The binder covers a mostly loop-built patch of an ASCH domain-containing protein, where a tyrosine, a cysteine and two prolines offer a largely nonpolar surface alongside a lysine and a histidine. All structures and binding outcomes here are computed, not measured.

Target sequence: MEYRVRAKFVLKKLPAFYQVLVDGTVANQKPDGAEIVSSMKQAKITGPDTIEWFETCYCPSPLKHERETVYDEYLENIETDLVQERGEIEGDSFWSFLEIHSKT

Starting minibinder, 77 residues: MTPFEDIVNMMIFIIQEYIGPYDGELEAELEKMVRSAETLEDLTNAFEALIEVLPYYSDDVEFYKRMFAIKLKKAQQ

Predicted complex (target, then binder):
């Protein structure tokens, strides 16, 4: 199923979040690690501390495994909306923002 | 993504989520069966085998039976 997801990022957690997204920790996780990394690479900043993305998920409740294993540690106020298809999200790249905040 | 690929991806998810933590050999066998499927009949046979090894009274099992039926109907159109 396809979801439009919205969450708040926490600025002081971004260096640790970026580290697990790039060092293979998340990517090697089954069943959803590759989808999580792809989702964060596609995420858009849509507000002062807000990101949105599309995610394919087969959990019985929306993003249950992704939240329990990754997202809930690094993100807040996660909201999901079931959609028929992926669309477009206007905003700056969250991935570029992560890269900047992880080098300083 | 095609309706056929969507069913394959869902079944791989179920196998990795519910079986992978407990039985890596069974996980590998079931994934091979699903990835080898060429027809909707092959996927149906694989799904029946998968359901037989999942928790018997899980609400998750009933959820995936409904999802499989919906996705199968879509793939037949």
């Amino acid at each position: 199923m396809e979801y439009r997801v919205r969450a708040k990022f926490v600025l002081k957690k971004l260096p640790a979040f970026y580290q697990v997204l790039v060092d293979g920790t998340v990517a090697n996780q089954k069943p959803d690690g590759a989808e999580i990394v792809s989702s964060m690479k596609q995420a858009k900043i849509t507000g002062p501390d807000t990101i949105e993305w599309f995610e394919t998920c087969y959990c019985p409740s929306p993003l249950k495994h992704e939240r329990e294993t990754v997202y809930d540690e690094y993100l807040e106020n996660i909201e999901t909306d079931l959609v028929q298809e992926r669309g477009e999200i206007e905003g700056d790249s969250f991935w570029s923002f992560l890269e900047i905040h992880s080098k300083t | 993504m095609t309706p056929f690929e969507d069913i394959v991806n869902m079944m791989i998810f179920i196998i990795q989520e519910y079986i992978g933590p407990y039985d890596g050999e069974l996980e590998a066998e079931l994934e091979k069966m699903v990835r080898s499927a060429e027809t909707l009949e092959d996927l149906t046979n694989a799904f029946e085998a998968l359901i037989e090894v999942l928790p018997y009274y899980s609400d998750d099992v009933e959820f995936y039976k409904r999802m499989f039926a919906i996705k199968l109907k879509k793939a037949q159109q």

On binder helix 1, Asp6 hydrogen-bonds to target Tyr58, Asn9 and Met10 lie against that ring, and Phe13 spans target Pro31, Tyr58 and Cys59. Further along, Gln16 meets target Lys30 and Pro31, and Glu17 meets target Pro31 and His65. Glu27, on helix 2, forms a salt bridge with target Lys30. Binder Asp60, in a loop, and Phe63 and Tyr64, on helix 4, gather around target Pro60. This design is the first reference, and each variant is built from and compared with the current reference. Mutations always refer to the binder.

Predicted binding after M1Y and M10V is greatly reduced. Binder Met1 only grazes target Glu2 and Tyr58, whereas Met10 rests on the latter. A short, branched valine may fail to reach the ring, but the variant has no reliable pose to confirm this.

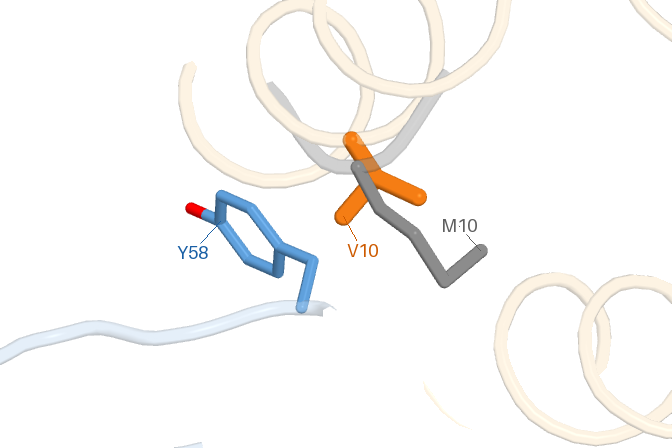
M10V beside target Tyr58, with the old side chain gray, the new one orange and the target blue. Throughout, dashed lines are the polar contacts of just the one model drawn; the text counts only contacts that most of the models share.

The D6M, F13M, E17H and Y64K variant is dropped, with far worse predicted binding and no dependable pose. It removes two aromatic rings and the side chains that hydrogen-bond to target Tyr58, Asp6 and Tyr64, the latter to its backbone. Any of these losses could matter.

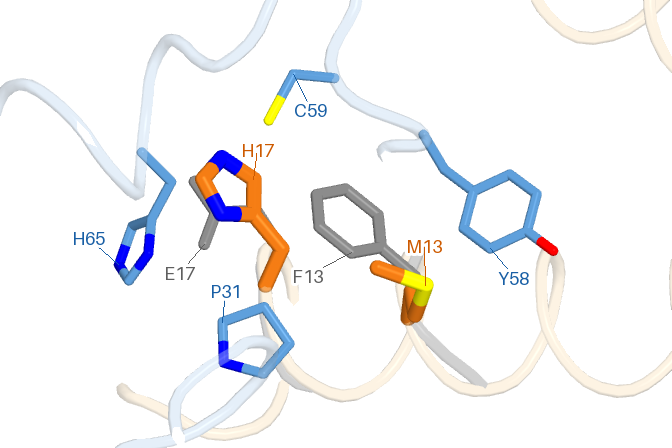
F13M and E17H laid onto the reference pose, with target Pro31, Tyr58, Cys59 and His65.

With M1D, F13V, Y18V and E27Q, the modelled association is far weaker than in the reference. No convincing complex forms. Valine offers less surface than Phe13 or Tyr18, which brushes target Pro60 from helix 1, and glutamine lacks the charge that pairs Glu27 with target Lys30.

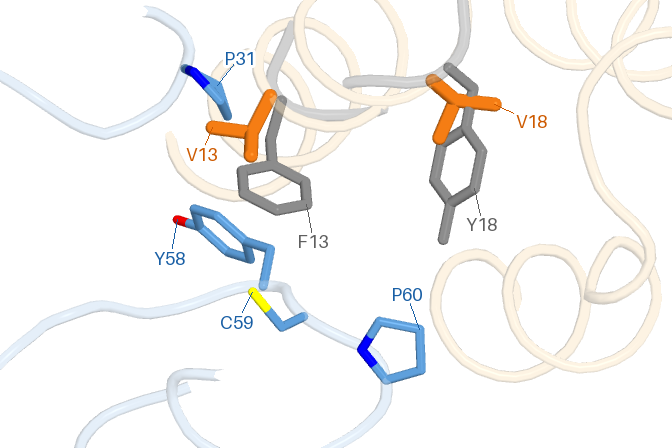
F13V and Y18V overlaid on the reference pose, with target Pro31, Tyr58, Cys59 and Pro60.

Computed binding after F63R falls sharply, and the binder's placement becomes uncertain. Phe63 covers target Cys59 and Pro60, so this single mutation suggests that a flexible, charged side chain is a poor substitute for a ring on that nonpolar surface.

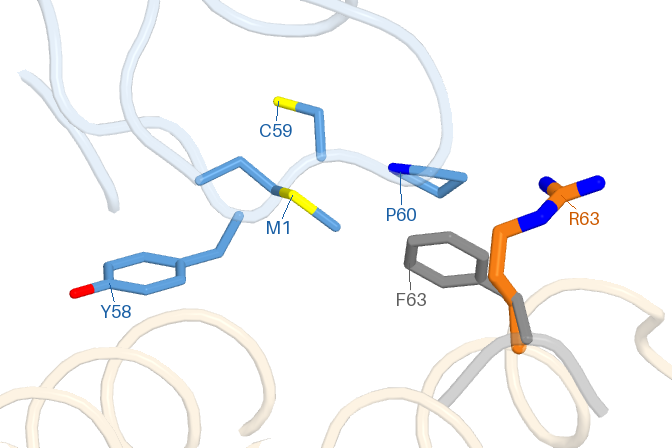
F63R with target Met1, Tyr58, Cys59 and Pro60.

The M10Y and F63L variant is discarded, as it is predicted to bind far worse. Tyrosine may crowd target Tyr58 where methionine fits, and leucine may cover target Cys59 and Pro60 less fully. Without a trustworthy pose, both ideas remain inferences.

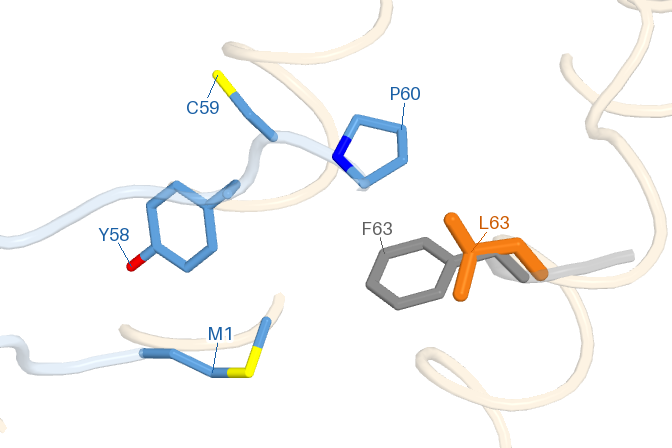
F63L placed on the reference pose, with target Met1, Tyr58, Cys59 and Pro60.

In the F13L and Q16M variant, the predicted interaction is much weaker, with no settled geometry. Both original residues touch target Pro31 and both replacements are hydrophobic, which suggests that nonpolar character alone is insufficient here.

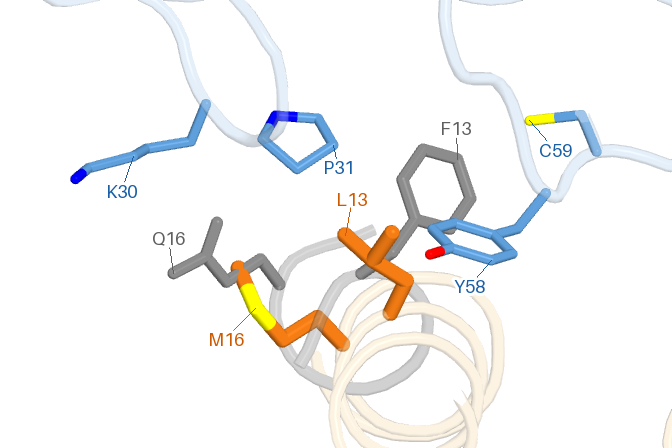
F13L and Q16M with target Lys30, Pro31, Tyr58 and Cys59.

Expected binding after N9D, F13N, Q16I and F63L is greatly reduced. The binder cannot be placed reliably, perhaps because it loses both rings that meet target Cys59 while gaining a charge beside target Tyr58.

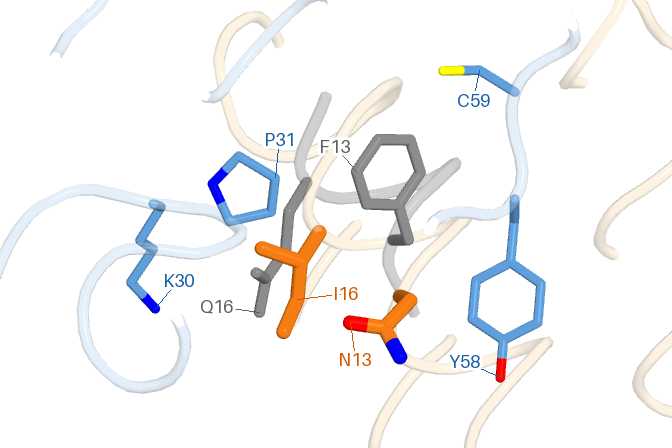
F13N and Q16I with target Lys30, Pro31, Tyr58 and Cys59.

The M67Q variant is kept as the new reference, with better predicted binding. On helix 4, Met67 has no stable target contact, whereas glutamine lightly touches target Met1, and binder Phe63 now packs against that methionine too. A polar side chain may suit this rim position and let the nearby ring settle more fully.

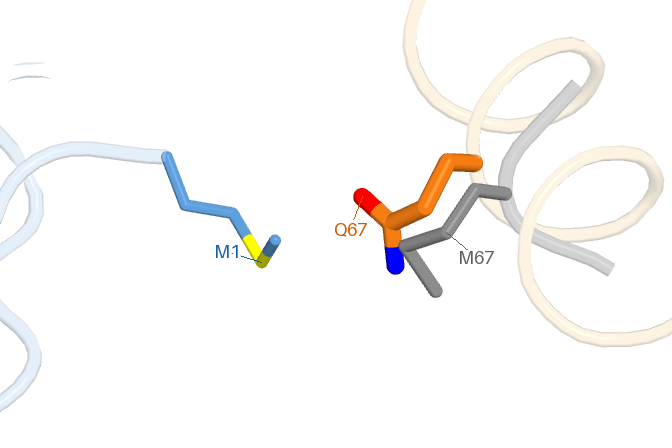
M67Q beside target Met1.

With D6G, F13L, E27D and F63D, the modelled association is far weaker and the pose unresolved. Glycine removes the side chain bonded to target Tyr58 and may loosen helix 1. The other mutations shrink Phe13, shorten the partner of target Lys30 and put a charge where Phe63 meets nonpolar residues.

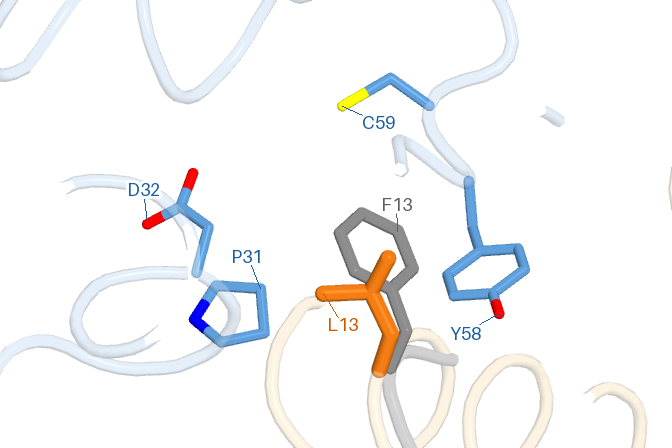
F13L superimposed on the reference pose, with target Pro31, Asp32, Tyr58 and Cys59.

Predicted binding after N9Y and Q16V drops steeply, leaving no credible pose. Tyrosine may be too bulky for the place Asn9 occupies against target Tyr58. Valine, which favors helices less than glutamine does, may also fall short of target Lys30 and Pro31.

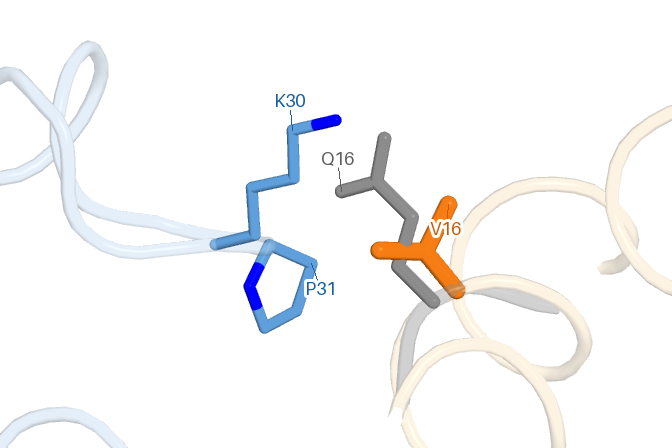
Q16V with target Lys30 and Pro31.

The D6E, Q16E, K32E and K71A variant is set aside, with far worse computed binding. Glu6 loses the hydrogen bond to target Tyr58, and Ala71, on helix 4, gives up faint contacts with target Met1 and Tyr58. Binder position 32 stays off the interface. Glu16 keeps its packing and Glu17 gains contact with target His65, but the salt bridge from Glu27 to target Lys30 disappears. The two lost polar links plausibly contribute.

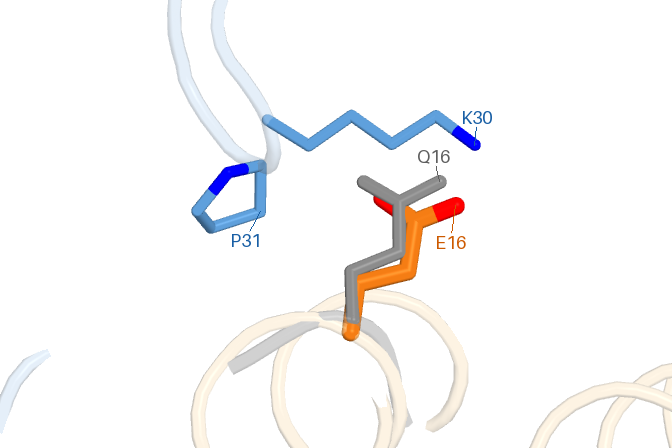
Q16E with target Lys30 and Pro31.

In the E27F variant, the predicted interaction is far weaker than in the reference. Phenylalanine forfeits the salt bridge to target Lys30 and finds no lasting contact, while binder Gln16 also loses that lysine. The acid may therefore help hold the lysine against helix 1.

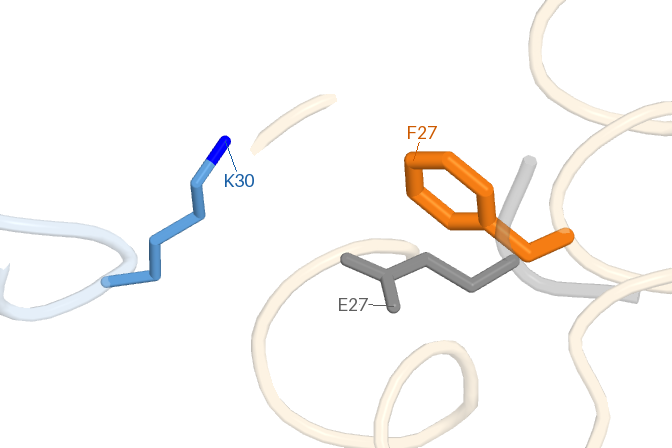
E27F beside target Lys30.

Modelled binding after K32A is essentially unchanged, and the reference stands. Neither lysine nor alanine at this helix 2 position engages the target, consistent with the neutral result.

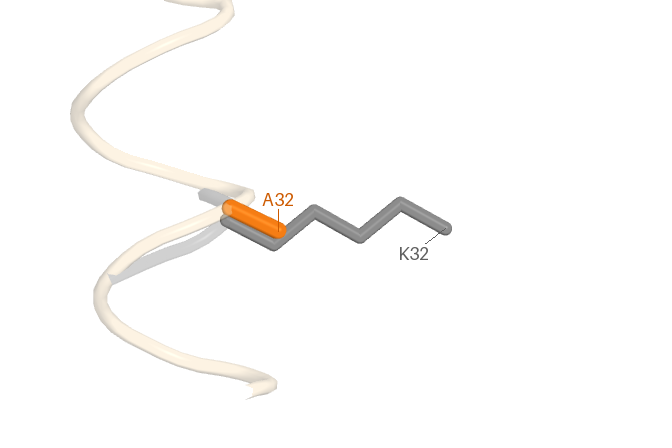
K32A, with no target residue close enough to be drawn.

The E17L and M33Q variant is predicted to bind better and becomes the reference. Glu17 only skims target Pro31 and His65 in the preceding reference, whereas leucine packs against both, probably because a nonpolar side chain suits their rings. Position 33, on helix 2, has no persistent target contact before or after, but its contribution cannot be separated.

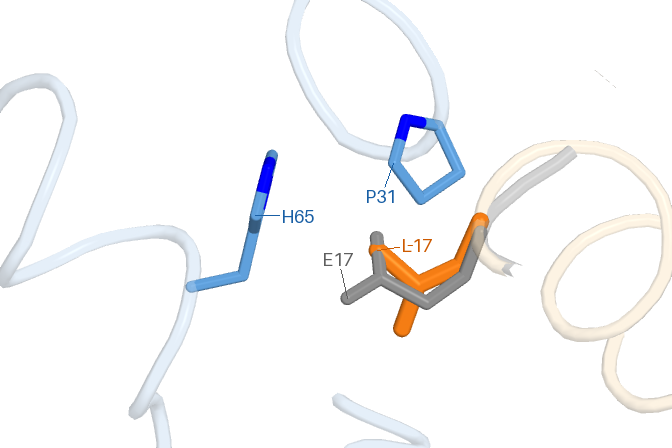
E17L with target Pro31 and His65.

With L17V, Y18F, Y64F and K71T, the computed association is much weaker, and no reliable pose emerges. Phe64 lacks the hydroxyl needed to bond to the backbone of target Tyr58, and Val17 has less reach toward target Pro31 and His65. The mutations at the lightly contacting positions 18 and 71 may add to the loss.

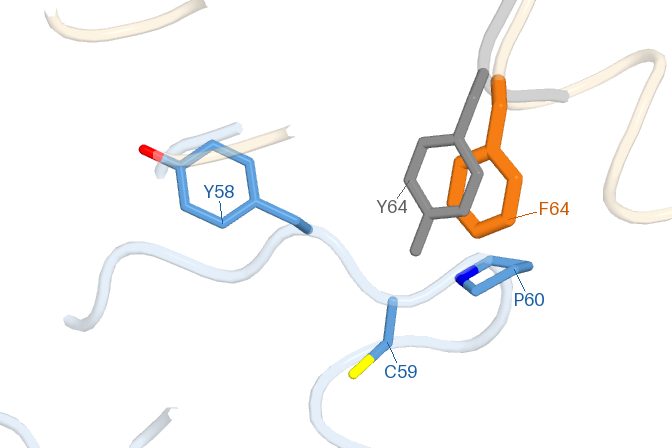
Y64F with target Tyr58, Cys59 and Pro60.

Predicted binding after M1Q, I14V, E38K and Y56K is improved, and all four pass into the reference. Where binder Met1 only brushes target Glu2, Thr56 and Tyr58, the glutamine hydrogen-bonds to Tyr58, and binder Lys71 now rests on that tyrosine as well. Positions 14 (helix 1), 38 (a loop) and 56 (helix 3) remain without stable target contacts. The new bond is a plausible cause, though no variant isolates it.

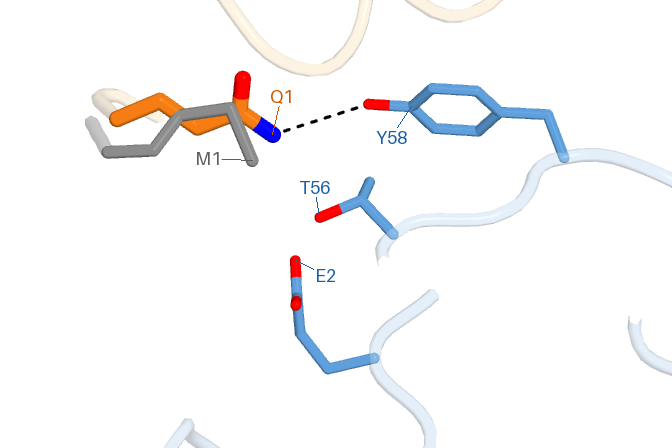
M1Q with target Glu2, Thr56 and Tyr58.

The F13M, Q16V, Y18F and F63M variant is dropped, with far worse expected binding and an uncertain placement. Flexible methionines may not reproduce the flat surfaces that Phe13 and Phe63 present around target Cys59, and valine again shortens the side chain facing target Lys30.

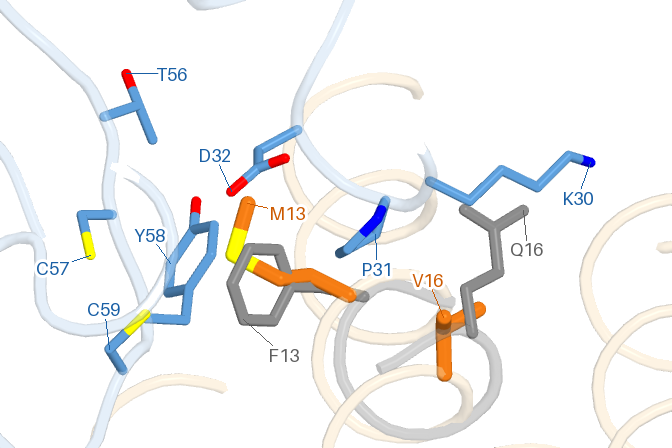
F13M and Q16V with target residues including Lys30, Pro31, Tyr58 and Cys59.

The best design carries M1Q, I14V, E17L, M33Q, E38K, Y56K and M67Q. It has a confidently modelled interface and is predicted to bind far better than the start.

Final sequence: QTPFEDIVNMMIFVIQLYIGPYDGELEAELEKQVRSAKTLEDLTNAFEALIEVLPKYSDDVEFYKRQFAIKLKKAQQ

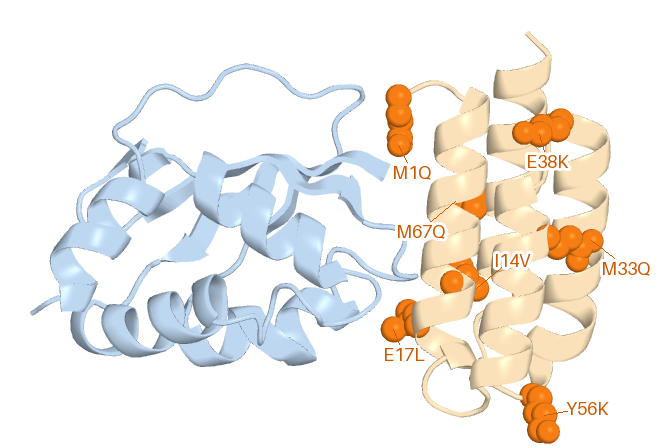
The final complex, with the target pale blue, the binder pale orange and side chains that differ from the start as orange spheres.

The predictions favor a binder that surrounds target Tyr58, with hydrogen bonds from Gln1, Asp6 and Tyr64 and packing from Asn9, Met10 and Lys71. They favor phenylalanine at binder positions 13 and 63, over the target's cysteine and prolines. Every variant replacing either fares far worse, although only position 63 is tested alone. Near target Pro31, the preferred design has glutamine at 16 and leucine at 17, and near target Met1 it has glutamine at 67. Binder Glu27 appears worth retaining, even though its salt bridge is not among the final contacts. The changes to avoid are smaller or charged replacements for the two phenylalanines, short branched residues at contacting positions on helix 1, and loss of the hydrogen bonds to target Tyr58, with the caution that most of this evidence comes from combined mutations.